Mutating a nanobody against ribosomal protein uL22

A lysine on a helix, its long side chain ending in a positive charge, is our landmark on the bacterial large ribosomal subunit protein uL22. Around it lie both hydrophobic and basic residues, and this was the surface that our nanobody faced. All the structures were computed, so every effect on binding is a prediction rather than a measurement.

The target sequence was: MESTAHLRHLRMSPRKLSLVAALIRGKPVEAALNILKFTPRAAARPVEKLIKSAVANATDLSKGQVDVDTLYVKTISVDQAATQRRFMPRAMGRATPIQKKSAHVHVVLAEAKK

The starting nanobody was: QVQLVETGGGLVQPGGSLRLSCTASGFTFREYFMNWVRQAPGKGLEWLSLIMPGYDVASYADSVKGRFTISRDNAKNTLYLQMNSLQPDDTAVYFCARDAGGPFNFDDDEPDHWGQGTQVTVSS

The two are predicted to dock like this:
């Protein structure tokens, strides 16, 4: 069985979130949550909440029968949200960042075999 | 004062390899996301790679994925870019760049400091 969860329009860098995603991709949920707990700054908290939401969805889909200890992060992907701004290079004059970037994060949990 | 000094550029033949170094000072290097960026002649800035503080996890632009490897040595305050299978269109000035927003910042992905750059020329 598989469960999903989504975060939309998270006001964080898609590139940096992709690194966090890479840390936890393929890991058992317990290991992923531990990695996120010890990642500095609160950037990991939205991803932690996302994983917990997917676990809750798995529990609902299985009517409480899923063994949470067998769940792992099958897929986690980070996509850039609709609005993107670029900083101005120095050759084009001194620039202020125009806008913070946003990301969409999608996770799929699955049961590990055996 | 924040300073970033790139070295290791030079002339290399196509298919060759080169390792760039960037020595950092004036900030707590190990706590910052660090980038490599390049600018080819007559072109804009091209982001190449980003490395996370505290972990050996990095992201790459599609144009260099599989050929370039970013790494860091926090004890030496040094960022590296190993470049393999170089081609003429890799010719550019390569910049080491510190990410903005302070230590462990996930909110921004825009650099706030660059070095002067080091020239890499790939030519027969």
């Amino acid at each position: 069985m598989e469960s999903t969860a989504h975060l939309r329009h998270l006001r964080m860098s898609p590139r940096k979130l992709s690194l966090v995603a890479a840390l936890i991709r393929g890991k058992p949920v317990e290991a992923a949550l531990n990695i996120l707990k010890f990642t500095p700054r609160a950037a990991a908290r939205p991803v932690e909440k996302l994983i917990k939401s997917a676990v809750a969805n798995a529990t609902d889909l299985s009517k409480g029968q899923v063994d949470v200890d067998t769940l792992y992060v099958k897929t986690i992907s980070v996509d850039q949200a609709a609005t993107q701004r670029r900083f101005m290079p120095r050759a084009m004059g001194r620039a202020t960042p125009i806008q913070k970037k946003s990301a969409h994060v999608h996770v799929v949990l699955a049961e590990a075999k055996k | 004062q924040v300073q970033l000094v790139e070295t290791g550029g030079g002339l290399v033949q196509p298919g060759g390899s080169l390792r760039l170094s960037c020595t950092a000072s004036g900030f707590t290097f190990r706590e910052y996301f660090m980038n490599w960026v390049r600018q080819a002649p007559g072109k804009g800035l091209e982001w190449l790679s980003l490395i996370m503080p505290g972990y050996d996890v990095a992201s790459y632009a599609d144009s260099v994925k599989g050929r370039f490897t970013i790494s860091r040595d926090n004890a030496k305050n040094t960022l590296y870019l190993q470049m393999n299978s170089l081609q003429p269109d890799d010719t550019a000035v390569y910049f080491c760049a510190r990410d903005a927003g302070g230590p462990f910042n996930f909110d921004d992905d825009e650099p706030d400091h660059w070095g002067q750059g080091t020239q890499v020329t790939v030519s027969s």

Numbering runs straight along each chain, without an antibody scheme. Our lysine, Lys16, shared its helix with Arg15, Ser18, Leu19, Val20 and Leu23. The nanobody's CDR1 and CDR2 lay against this helix, while CDR3 also reached the target loops around Ser13, Pro40 and Lys101. Each design was made from the running best, initially the starting nanobody.

We begin with F106W in CDR3. The binder's Phe106 rested against target Lys16, Val20 and Ala43, and its backbone hydrogen-bonded to that of Ser13. Predicted affinity after the mutation was about unchanged, and the running best stood. Tryptophan kept those contacts and added Met12 and Pro40, but the pose shifted and contacts elsewhere were lost, perhaps cancelling the benefit of a larger ring.

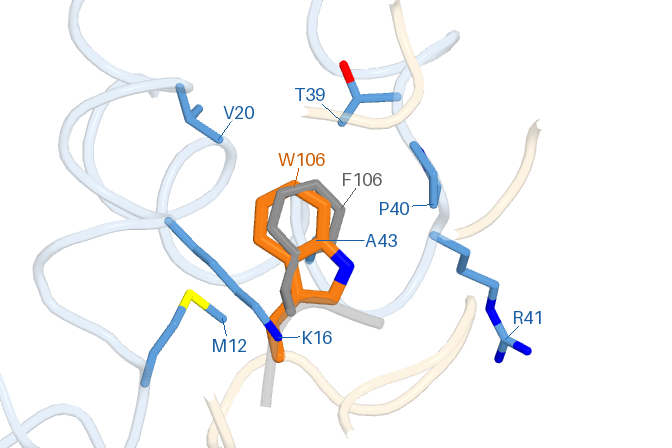
F106W near target Met12, Lys16, Val20 and Pro40, with the old side chain gray, the new one orange and target residues blue. Only one of the repeated predictions is pictured each time, with dashes for its possible hydrogen bonds; the text goes by what most predictions agree on, which may be fewer bonds.

In L50Y/F106L/E110I, the same phenylalanine changed along with CDR2's Leu50, which touched target Arg15, Lys16 and Leu19, and CDR3's Glu110, which only grazed the target. Set against the running best, the variant's predicted binding was judged worse. It had no reliable pose. Tyrosine may have crowded the helix, or leucine underfilled the ring's place, but the effects could not be separated.

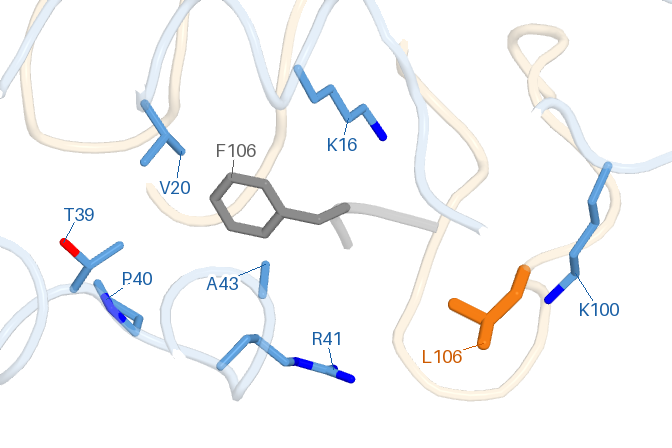
F106L laid onto the earlier pose, near target Lys16, Val20 and Ala43.

D107E lengthened a CDR3 aspartate that brushed target Arg11, Met12, Ser13 and Lys100. The model suggested that affinity stayed about where it was, and the mutation was not kept. Glutamate did form a salt bridge with Lys100, but surface charge pairs often repay little more than the cost of shedding water and immobilizing side chains.

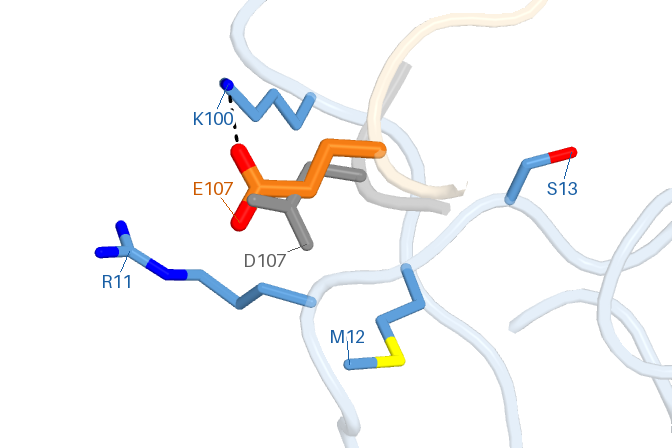
D107E beside target Arg11, Met12, Ser13 and Lys100.

A58I/N105E altered CDR2's Ala58, in faint contact with target Leu19, and CDR3's Asn105, which had a backbone hydrogen bond with target Lys16. Modelled binding trailed that of the running best. No dependable structure emerged to explain why, though adding an acid near a lysine was evidently no guarantee of a gain.

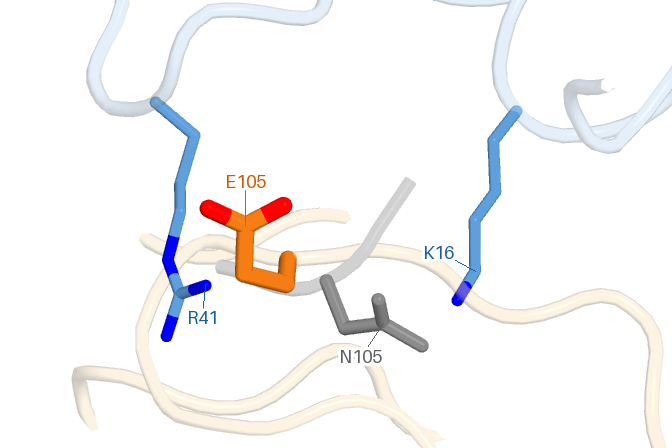
N105E laid onto the earlier pose, near target Lys16 and Arg41.

F33D/F104L replaced two binder rings: Phe33 in CDR1, lying against target Lys16 and Leu19, and Phe104 in CDR3, against target Pro40 and Arg41. Following these mutations, the nanobody was expected to bind less tightly. Its placement was uncertain, and lost hydrophobic surface at either position could have been responsible.

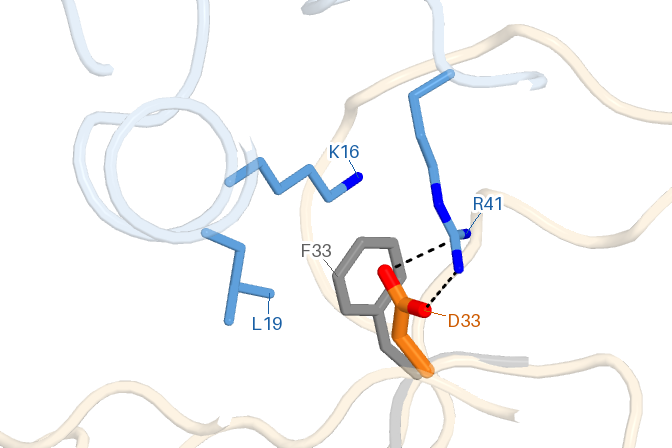
F33D with target Lys16, Leu19 and Arg41.

M52I/S59V put two branched side chains into CDR2, where Met52 touched target Leu19 and Leu23, and Ser59 touched Leu19. Computed affinity was reduced, with no trustworthy pose. Possibly isoleucine could not follow the helix surface as flexible methionine had, although that mutation was never tested alone.

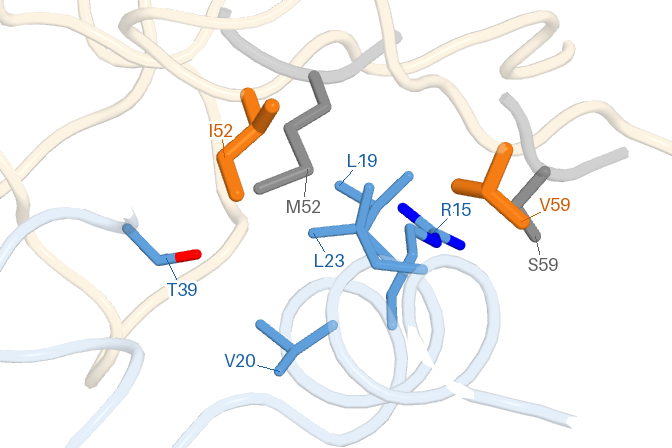
M52I/S59V near target Arg15, Leu19 and Leu23.

D99E added one methylene to a CDR3 aspartate that formed a salt bridge with target Lys16. In the computed comparison, binding was judged better, and this became the running best. Glu99 kept the salt bridge and also lay against the lysine. The extra reach probably made a snugger pairing, outweighing contacts lost by the binder's Leu50, Ser59 and Asp109.

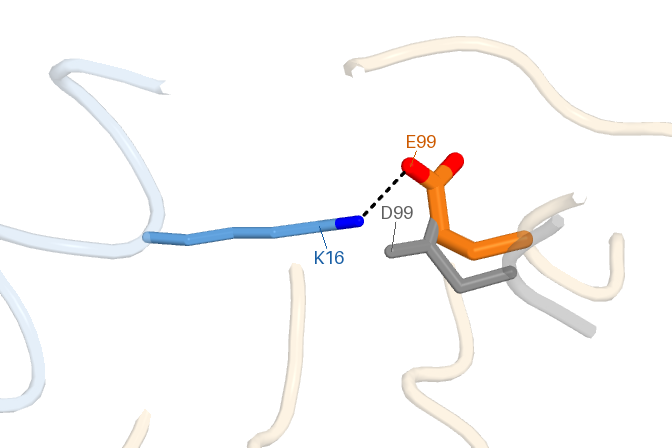
D99E beside target Lys16.

Y55F removed the hydroxyl from a CDR2 tyrosine resting on target Leu23. The model left affinity roughly where it had been, so tyrosine stayed. Phenylalanine touched the same leucine, suggesting that the ring supplied the contact and the hydroxyl mattered little.

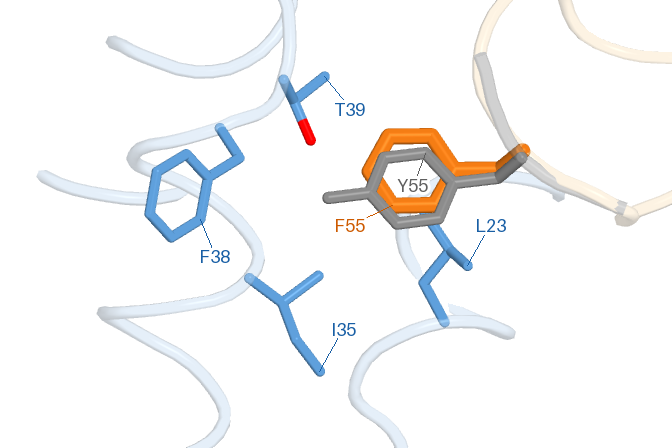
Y55F near target Leu23, Ile35, Phe38 and Thr39.

F33Y made the opposite chemical change, adding a hydroxyl to the CDR1 ring against target Lys16 and Leu19. Predicted binding fell behind that of the running best, and the nanobody could not be placed reliably. The hydroxyl may have lacked room, or a hydrogen-bonding partner to compensate for its burial.

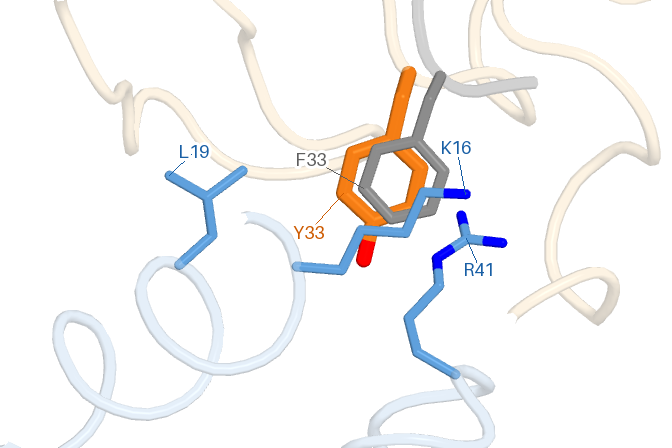
F33Y with target Lys16, Leu19 and Arg41.

S59V/P103F changed two lightly engaged binder residues: Ser59 now only skimmed target Arg15 and Leu19, and CDR3's Pro103 skimmed target Arg41. This design was predicted to bind more tightly, and both mutations were carried forward. Val59 settled against target Ser18 and Leu19, and Phe103 against Pro40. Elsewhere, the binder's Leu50 regained Lys16, its Phe106 reached Pro40, and its Asp107 gained a backbone hydrogen bond with Arg11. Either new hydrophobic side chain could have helped. Valine's presence here also hinted that M52I had been the trouble in the earlier pair.

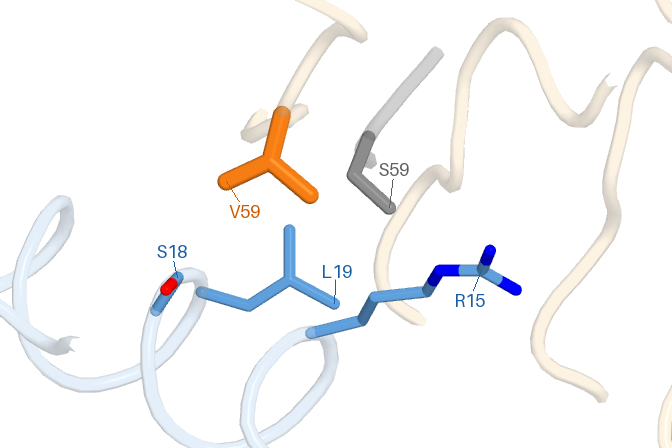
S59V beside target Arg15, Ser18 and Leu19.

F106H put histidine in place of the CDR3 ring now surrounded by target Met12, Lys16, Val20, Pro40 and Ala43. Predicted affinity was sharply reduced, and no convincing pose was found. Since tryptophan had been tolerated earlier, the likely problem was a smaller, more polar ring in a largely hydrophobic hollow.

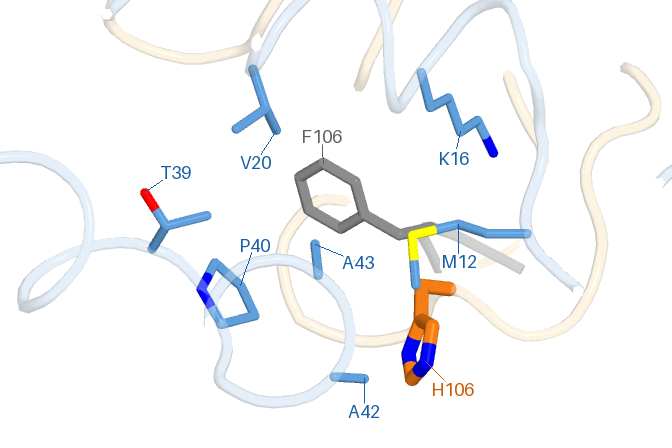
F106H laid onto the earlier pose, among target Met12, Val20, Pro40 and Ala43.

F33Y/G54F combined the hydroxyl on the binder ring facing target Lys16 and Leu19 with a mutation at CDR2's Gly54, which had no lasting target contact. Compared with the running best, modelled binding was judged far worse. The structure was too uncertain to interpret, but tyrosine was the natural suspect, having already fared poorly alone.

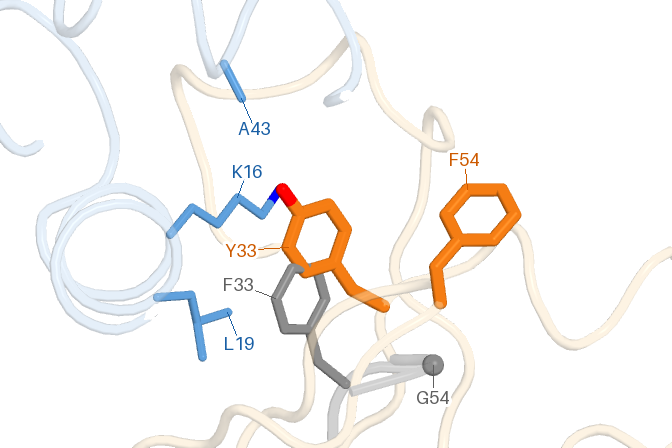
F33Y/G54F with target Lys16, Leu19 and Ala43.

V59S/E99D restored two starting residues, replacing the valine against target Ser18 and Leu19 and the glutamate paired with target Lys16. The model put affinity far lower than before and offered no firm pose. The binder's Phe103 remained, so it apparently could not sustain the gains without those contacts on the helix.

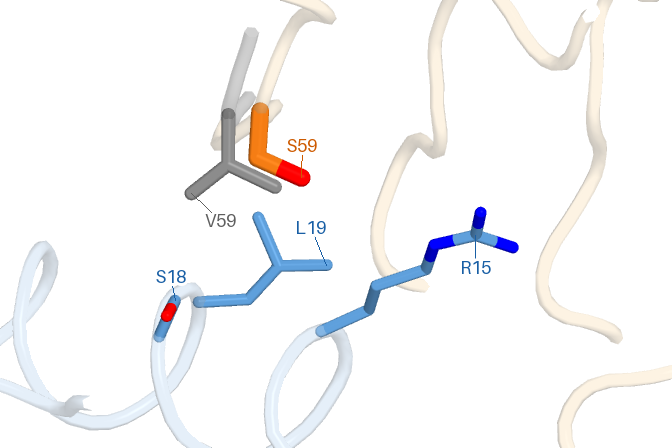
V59S beside target Arg15, Ser18 and Leu19.

V59S/F106I exchanged that same valine, together with the CDR3 ring lodged by target Val20 and Ala43. Computed binding trailed the running best by a wide margin, again without a settled pose. Branched isoleucine may have been a poor substitute for a flat ring, but the loss of valine could also have contributed.

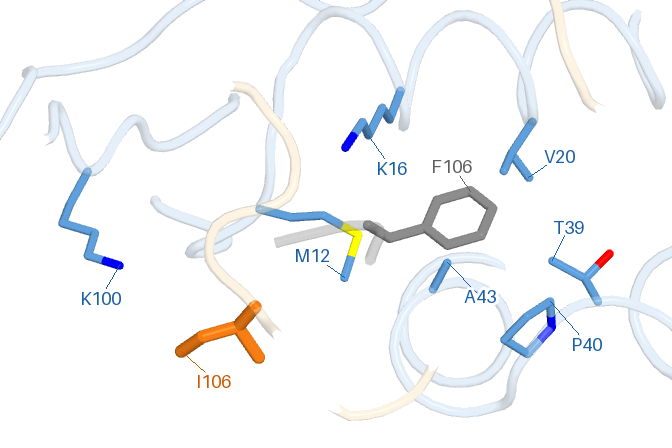
F106I laid onto the earlier pose, among target Met12, Val20, Pro40 and Ala43.

Y55F/A58G/D107Y spanned two binder loops. In CDR2, Tyr55 touched target Leu23 and Ala58 grazed Leu19; in CDR3, Asp107 made backbone hydrogen bonds with target Arg11 and Ser13. With these mutations, the nanobody was expected to bind more tightly, and it became the running best. Tyr107 kept both bonds and added contact with target Met12, whereas Phe55 only brushed target Phe38 and Gly58 remained marginal. That made the tyrosine a plausible contributor, though no design isolated it.

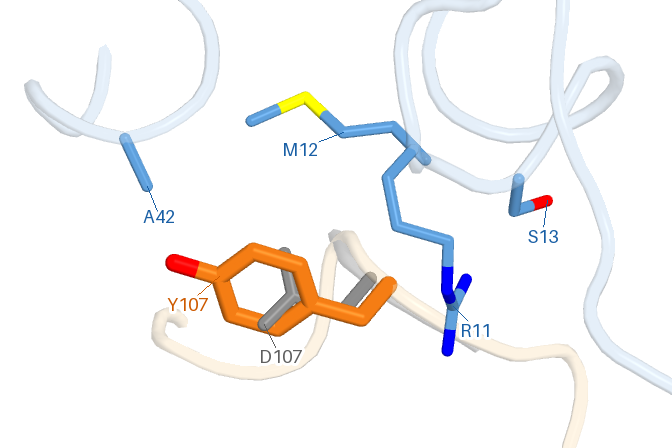
D107Y near target Arg11, Met12, Ser13 and Ala42.

G54F/E110D changed a CDR2 glycine and a CDR3 glutamate, neither in consistent contact with the target. Predicted affinity improved, and both mutations were kept. The new residues made no steady contact either, although the binder's Tyr107 now reached target Ala42. Direct contacts did not explain this gain; an effect on loop shape was one possibility.

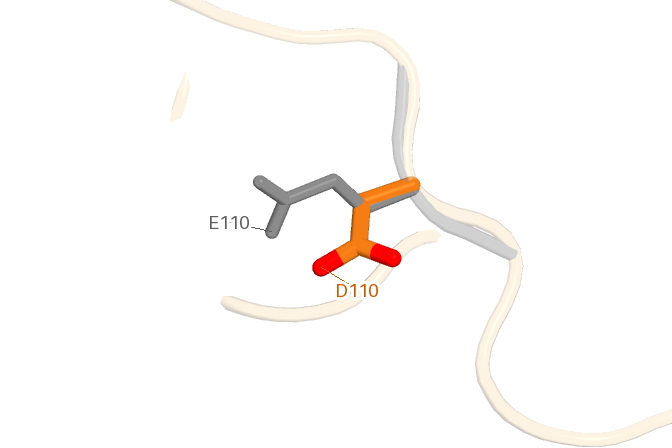
E110D, with no target residue near enough to be drawn.

F55I/D109T replaced the binder's Phe55, by now back against target Leu23, and CDR3's Asp109, which hydrogen-bonded to target Ser13 and formed salt bridges with Arg15 and Lys101. The variant's predicted binding was judged worse than that of the running best. Ile55 scarcely reached Leu23, and Thr109 traded the aspartate's partners for a hydrogen bond to Lys16. The binder's Tyr107 also rearranged its contacts, losing its backbone bonds with Arg11 and Ser13. Both lost charge pairing and poorer cover of the leucine were plausible costs.

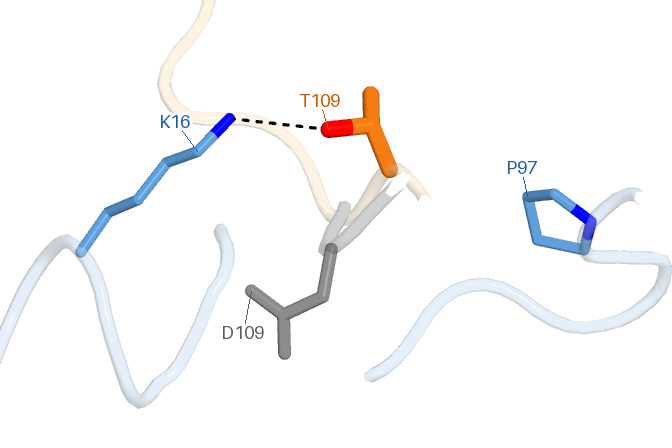
D109T, with the old binder laid onto the new pose, near target Lys16 and Pro97.

F33W/V57A/V59S altered three binder residues along the target helix: Phe33 on Lys16 and Leu19, CDR2's Val57 on Leu23, and Val59 on Ser18 and Leu19. The model suggested much lower affinity. Trp33 kept the same partners, but Ala57 lost Leu23 and merely grazed Leu19, while Ser59 retained only Leu19. Shrinking both valines probably thinned the hydrophobic contact, though the bulkier ring may have fitted poorly too.

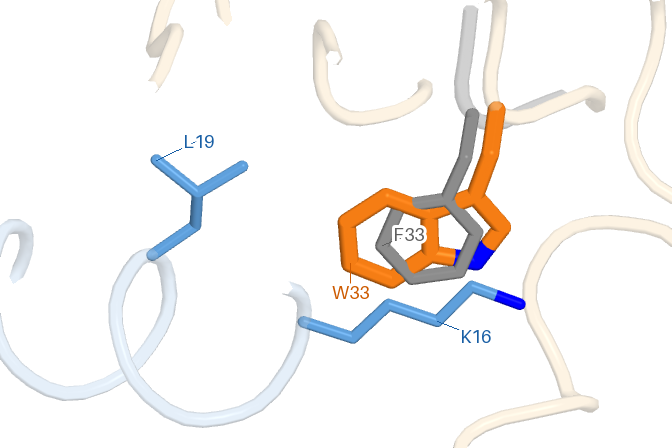
F33W beside target Lys16 and Leu19.

G58W/E99Q changed the CDR2 glycine at the edge of target Leu19 and the CDR3 glutamate paired with target Lys16. Modelled binding fell far short of the running best. Gln99 still lay against the lysine but had no salt bridge, and Trp58 hardly met Leu19. The pose shifted, exchanging several other contacts. Losing the charge was a likely cause, although tryptophan could also have disturbed CDR2.

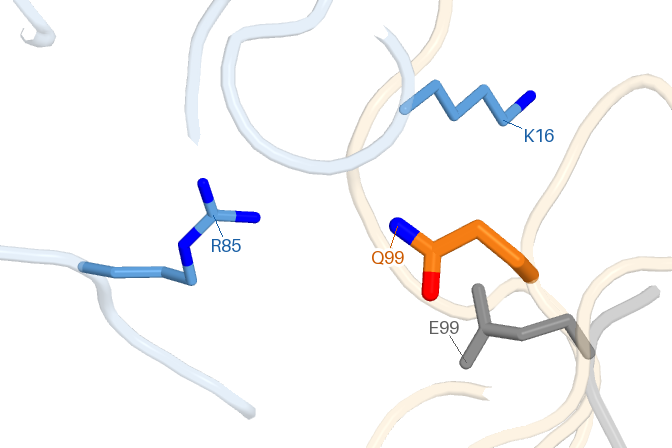
E99Q with target Lys16 and Arg85.

The best design overall was therefore the one that emerged from G54F/E110D. Relative to the start it carried G54F/Y55F/A58G/S59V/D99E/P103F/D107Y/E110D, and its predicted binding was far better, with moderate confidence in the modelled interface.

Its sequence was: QVQLVETGGGLVQPGGSLRLSCTASGFTFREYFMNWVRQAPGKGLEWLSLIMPFFDVGVYADSVKGRFTISRDNAKNTLYLQMNSLQPDDTAVYFCAREAGGFFNFYDDDPDHWGQGTQVTVSS

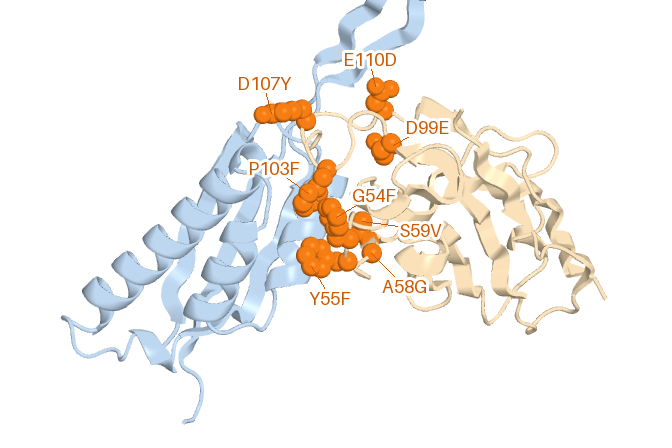
The whole final complex, with the target pale blue, the binder pale orange and side chains that differ from the start as orange spheres.

So what did this target want from a binder? At target Lys16, the predictions favored a long acidic side chain, glutamate at binder position 99, with phenylalanine at 33. Over target Leu19 and Leu23, they favored hydrophobic cover from the binder's Leu50, Met52, Val57 and Val59, with an aromatic ring at 55. The hollow by target Val20, Pro40 and Ala43 suited a large aromatic at binder position 106. Nearby, the favored design set Phe103 and Phe104 against target Pro40, Tyr107 against target Met12 and Ala42, and the acids Asp108 and Asp109 against the target's basic Arg11, Arg15 and Lys101.

The clearest things to avoid were tyrosine at binder position 33 and histidine at 106, each tested alone. With less certainty, because the mutations came in groups, the predictions also argued against aliphatic replacements at 106, shrinking the valines at 57 and 59, and removing the negative charge at 99 or 109.